Engineer: The starting design is a 94-residue minibinder against a PsbP C-terminal domain-containing protein from the PVC group.

Target: MKYCVSTLAAAAVMLGGFASAEEPVQMKLGEGHIIFTVAPEFKKEVPANRIIEFEFSATGEDAEKSDGRMTAMGAGGSLEANVARWMAQFQQPDGSKTEDKAKVTKEQIAGQTVHTVDISGTYADGRPFGPKVQKEDYRMLAAIIMTEKYGNYFIKFYGPEDTIKKNEAAFKKTISSLEVK

Starting binder: GIEEIYEELKEELKKVDDPKEIDAKMAKAFVKFIREKGYDPGNVPEEKLDELMIEFLEEAKEKLGPIFLKAKSDIFETLPEAFLEYLKSEGLIQ

The predicted pose of the binder on its target:
């Protein structure tokens, strides 16, 4: 009786732990042509609205700080216009220009051009038609996937700097998993 | 009605590629949408504007199909800015 309960509990813990924590989640964008395997640090969430195709959260080291938020959607606009918008959401505590501090790089992944953007600073957060709340020590990592056939896709991951730092490798792993079918 | 708003927007967006023109077309359509819902676009409380904007964009995504991809990735920031600019340019707010 103790062995059966312990065996079932151990198996249940193993299945529950591995099945829920370690099963890969995929983001399928562009009618399934654009696929990412999402790192397990990112917990799938119900998107805030139907315009956002996928939403995830990631925890930081400090339970009192907000989770990081990752969203994915297809969108238009030029690379420069989208990046300029993201930079405009940040202010630098020392008064310097965000464009002088931000990092924008380019690489090829699965035959597609992928730009990555890394911005830190005081982030203007809020509802679309409401006052913005200034959030100090925030960071955004973003990827812009520019495909030849299936449009452009924007993946943003932002939150408290320590939270983003903790999960930076997971974000890069997710972006590097890009497949185009 | 509302269906004509999306039909007109779809046709207008087919003709433009300039991001500023796209923003202006989206803002104009949103103003029409607000009016069709029975609101004065210059006098809607902010929380209701958020609600109407989400409804408009969700419906636009469905009705416009691939043409909706001309919208920017930061539509939740760009549409409010374009909406307020459009209202000012039309004399609907100070």

How does it sit?

Analyst: Structures and binding outcomes here are all computed, not measured. Binder helices 2, 3 and 5 surround the target's Phe129, while helices 3, 4 and 5 meet its Arg50 and Ile51 loop. The binder loop before helix 5 runs past the target's Gly76 toward Asn82, Arg85, Trp86 and Lys156. The best design so far serves as the reference.

Engineer: True or false: changing leucine 49 to phenylalanine, in helix 3, weakens binding.

Analyst: True, predicted binding is far weaker. The ring touches the target's Phe129, as leucine did. Binder Leu84 joins it, but binder Phe30 and Asp50 lose their hold there, suggesting that the extra bulk crowds its neighbours.

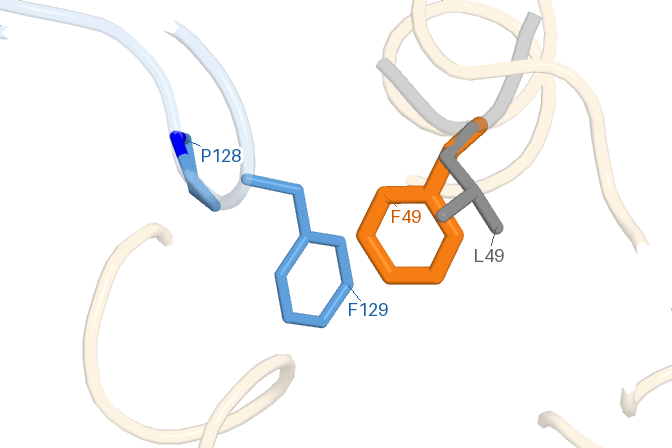
Leucine 49 to phenylalanine near target Pro128 and Phe129, with the old side chain gray, the new one orange and target residues blue. The close-ups each come from a single predicted structure, whose polar contacts are dashed; some don't hold up in repeat predictions, and the text doesn't count them.

Engineer: Is glutamate 46 to isoleucine, in the same helix, favourable?

Analyst: No, it is predicted to be unfavourable. Both side chains touch the target's Phe129. Farther away, binder Lys61 and Leu69 lose hydrogen bonds to the target backbone, for no obvious local reason.

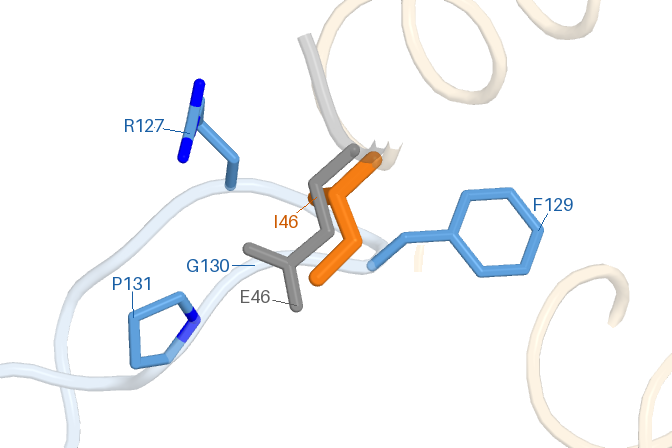
Glutamate 46 to isoleucine near target Arg127, Phe129 and Gly130.

Engineer: Would aspartate 74 to methionine, in the loop, raise or lower binding?

Analyst: Lower it, the prediction says. Aspartate forms a salt bridge with the target's Lys156 and a hydrogen bond with Trp86. Uncharged methionine makes neither, only grazing target Met73 and Arg85, and the binder shifts. This site seems to want an acid.

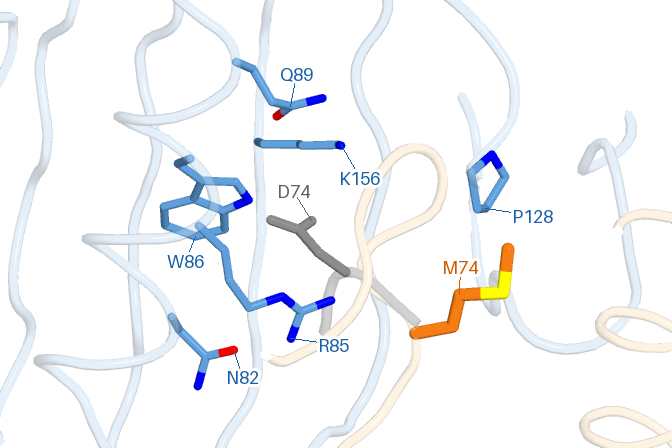
Aspartate 74 to methionine near target Arg85, Trp86 and Lys156.

Engineer: How does phenylalanine 30 to leucine, in helix 2, affect the bound state?

Analyst: Its modelled stability is about the same. Leucine gives up the ring's contact with target Phe129, while binder Glu46 gains a salt bridge to target Arg127, perhaps compensating. Phe30 stays.

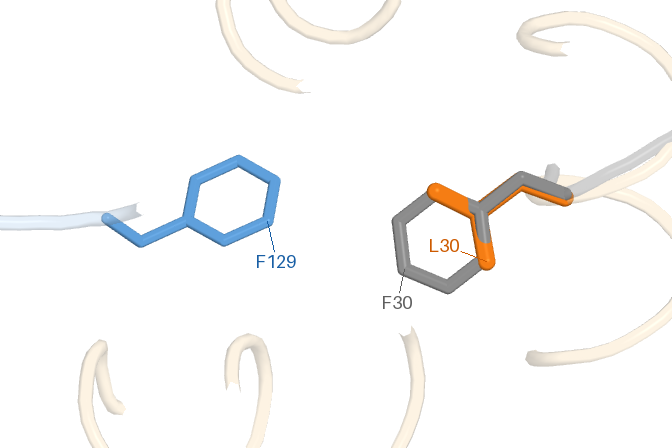
Phenylalanine 30 to leucine near target Phe129.

Engineer: True or false: leucine 49 to tryptophan weakens binding.

Analyst: True, by a wide predicted margin. Tryptophan still reaches the target's Phe129, but binder Glu46 and Asp50 no longer rest against it. Both aromatic mutants point to limited room here.

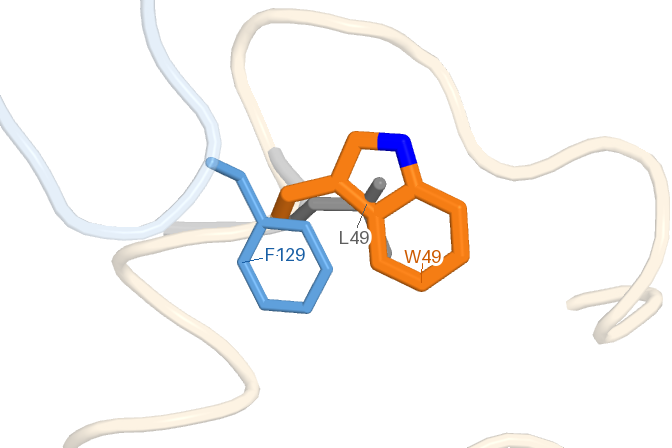
Leucine 49 to tryptophan beside target Phe129.

Engineer: Is serine 73 to valine, in the loop, a favourable change?

Analyst: It is predicted to be neutral. Valine lacks the hydroxyl that bonds to the target's Asn82, but keeps the backbone bond to it and the contact with Phe154, and adds target Met73, Ala75 and Trp86. Packing may offset the lost bond. Serine stays.

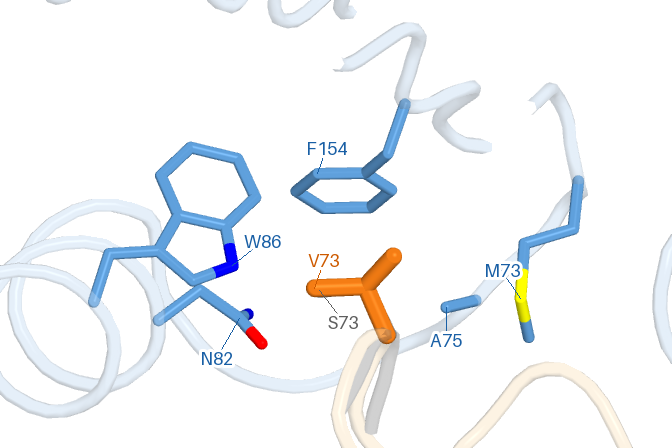
Serine 73 to valine among target Met73, Ala75, Asn82, Trp86 and Phe154.

Engineer: Would glutamate 58 to tyrosine, in helix 3, raise or lower binding?

Analyst: It is expected to lower it. Glutamate holds the target's Arg50 by a salt bridge and a backbone hydrogen bond, and touches Ile51. Tyrosine merely leans on Arg50, and binder Lys61 also loses its bond there. Ring contact appears a poor substitute for charge pairing.

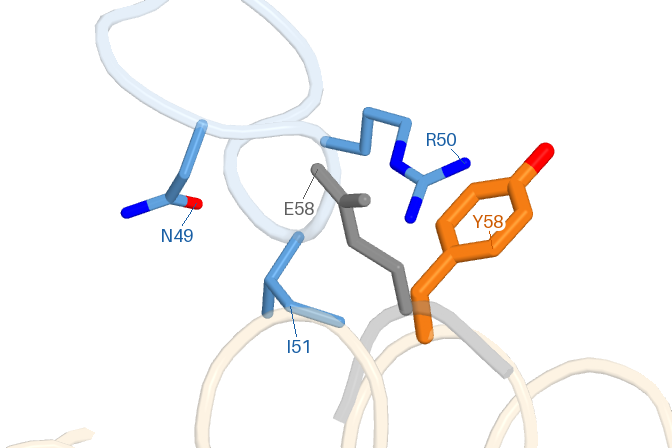
Glutamate 58 to tyrosine near target Arg50 and Ile51.

Engineer: What does lysine 72 to asparagine, in the loop, do to the bound state?

Analyst: It stabilises it in the model, and this mutant becomes the reference. Lysine puts a positive charge near the target's Arg85. Neutral asparagine only brushes target Ala75, Gly76 and Gly77, so the gain probably comes from removing repulsion.

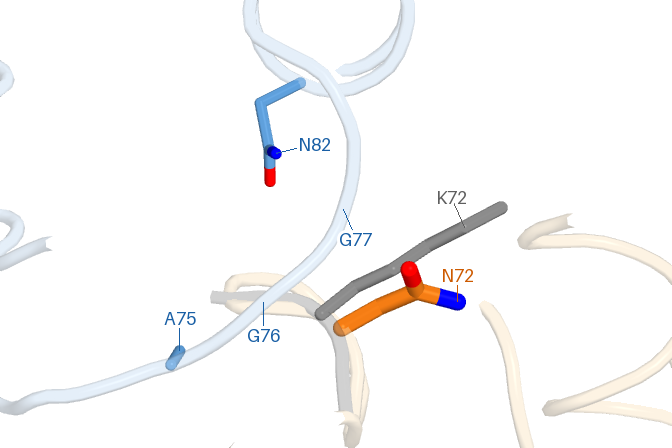
Lysine 72 to asparagine near target Ala75, Gly76 and Gly77.

Engineer: True or false: aspartate 74 to glutamate weakens binding.

Analyst: False, predicted binding strengthens, and the change joins Asn72 in the reference. With Asn72 present, aspartate only rests against the target's Arg85. Glutamate, one carbon longer, also forms a salt bridge with target Lys156 and hydrogen bonds with Trp86 and Gln89. Given the methionine mutant, length seems useful when it delivers a negative charge.

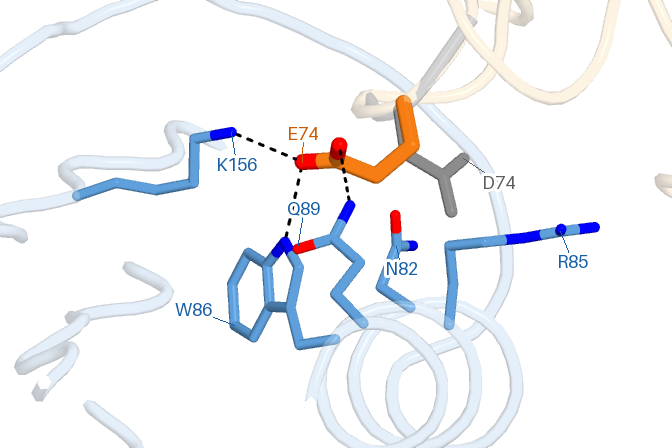
Aspartate 74 to glutamate among target Arg85, Trp86, Gln89 and Lys156.

Engineer: Is serine 73 to glycine favourable?

Analyst: No, the prediction is unfavourable. Serine's bond to target Asn82 and contact with Phe154 disappear, and glycine only skims the target from Met73 to Gly76. Neighbouring contacts rearrange too. Since valine is tolerated, a small side chain probably matters more than the hydroxyl, by filling space or restraining the loop.

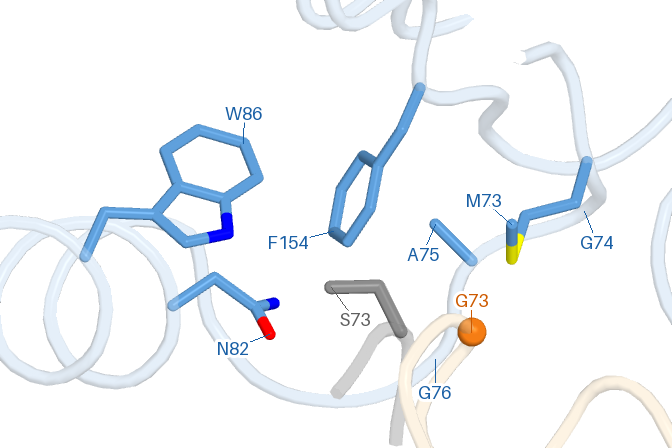
Serine 73 to glycine near target Met73, Asn82 and Phe154.

Engineer: Would glutamate 58 to arginine raise or lower binding?

Analyst: Lower it sharply, by prediction. The salt bridge and hydrogen bond to the target's Arg50 give way to two positive charges side by side, which likely repel.

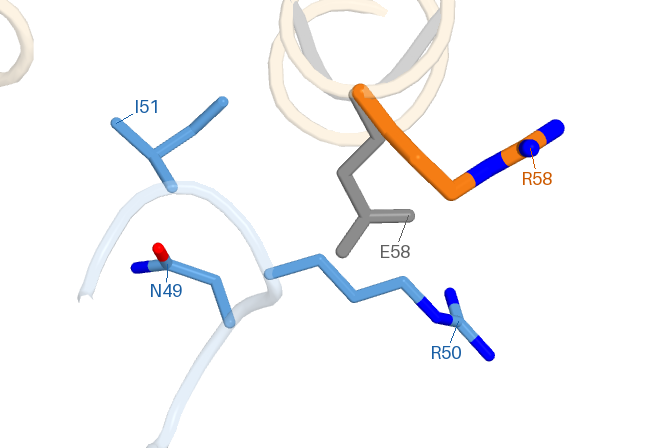
Glutamate 58 to arginine near target Arg50 and Ile51.

Engineer: How does phenylalanine 76 to tryptophan, in helix 5, affect the bound state?

Analyst: It is predicted to stabilise it, and Trp76 enters the reference. The larger ring keeps phenylalanine's contacts with target Asn49, Ile51 and Pro128 and adds Ile52 and Met73, apparently filling spare hydrophobic space. Nearby, binder Glu74 gains a salt bridge to target Arg85, while binder Ser73 loses its bond to Asn82.

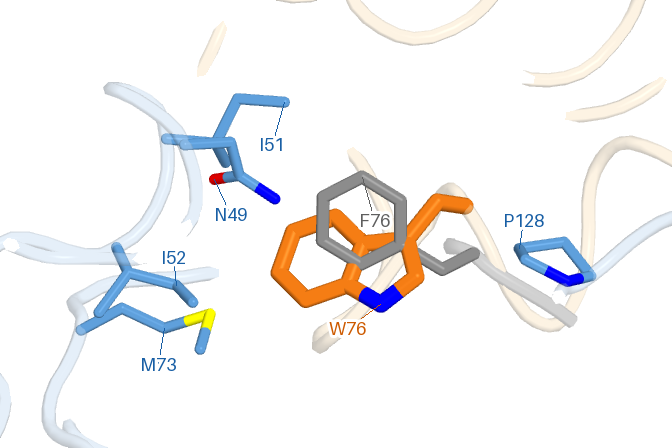
Phenylalanine 76 to tryptophan among target Asn49, Ile51, Ile52, Met73 and Pro128.

Engineer: True or false: phenylalanine 68 to leucine, in helix 4, weakens binding.

Analyst: True, according to the model. The ring lies against the target's Ile51, whereas leucine makes no lasting target contact, presumably for lack of reach. Binder Ser73 also trades its backbone bond to target Gly76 for bonds to Asn82 and Arg85.

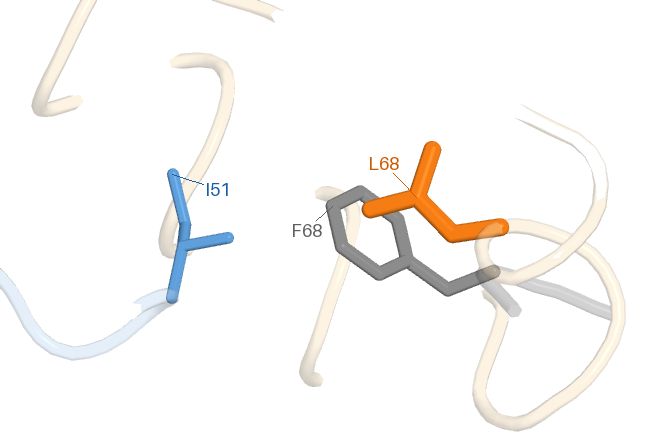
Phenylalanine 68 to leucine near target Ile51.

Engineer: Is glutamate 58 to aspartate favourable?

Analyst: No, it is predicted to be strongly unfavourable. Aspartate still touches the target's Arg50 and bonds to its backbone, but loses the salt bridge. Binder Glu62 picks one up instead, while binder Lys61 loses its bond to target Ile51 and binder Glu77 its bridge to target Lys132. All three mutants here suggest that both charge and length matter.

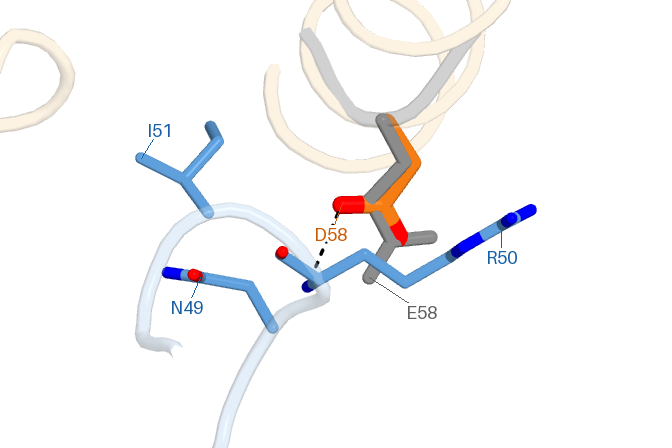
Glutamate 58 to aspartate near target Arg50 and Ile51.

Engineer: Would glutamate 46 to tyrosine raise or lower binding?

Analyst: Neither; predicted binding hardly moves, so glutamate stays. Tyrosine keeps the contact with target Phe129 and adds Gly130, while binder Asp50 loses its salt bridge to Arg127. The contacts do not clearly explain why tyrosine is tolerated and isoleucine is not.

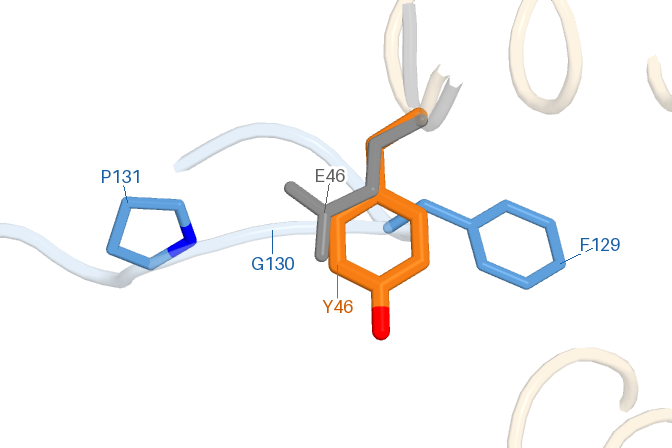
Glutamate 46 to tyrosine near target Phe129, Gly130 and Pro131.

Engineer: Which design is best overall?

Analyst: The one combining lysine 72 to asparagine, aspartate 74 to glutamate and phenylalanine 76 to tryptophan. Its predicted binding is far better than the start's, and its interface is modelled with confidence.

Final binder: GIEEIYEELKEELKKVDDPKEIDAKMAKAFVKFIREKGYDPGNVPEEKLDELMIEFLEEAKEKLGPIFLKANSEIWETLPEAFLEYLKSEGLIQ

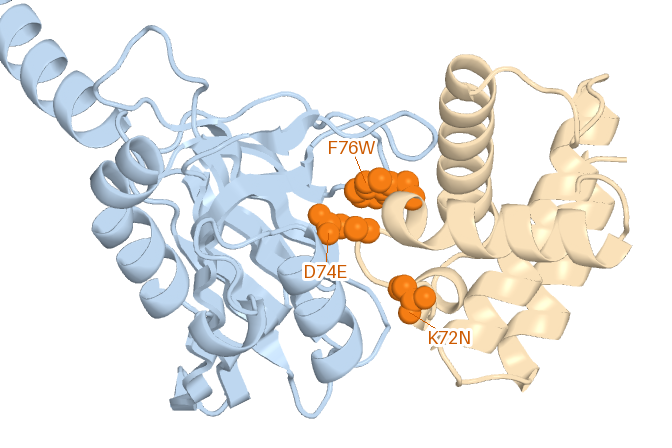
The final complex, target pale blue and binder pale orange, with the changed side chains Asn72, Glu74 and Trp76 as orange spheres.

Engineer: What does this target want from a binder?

Analyst: The predictions favour hydrophobic packing sized to each site. Around the target's Ile51, that means large rings: binder Trp76 and Phe68. Around its Phe129, it means Leu49 rather than an aromatic, alongside binder Asp50, Met53, Pro80 and Phe83. Binder positions 30 and 46 allow some variation, though isoleucine at 46 is disfavoured.

They also favour long acidic side chains facing the target's positive charges: Glu58 for Arg50, and Glu74 for Arg85 and Lys156. The binder loop, which bonds to the backbone of target Gly76, does best with neutral asparagine at 72 and serine or valine at 73. Avoid positive charge at 58 or 72, glycine at 73, and shortening or neutralising either of those glutamates.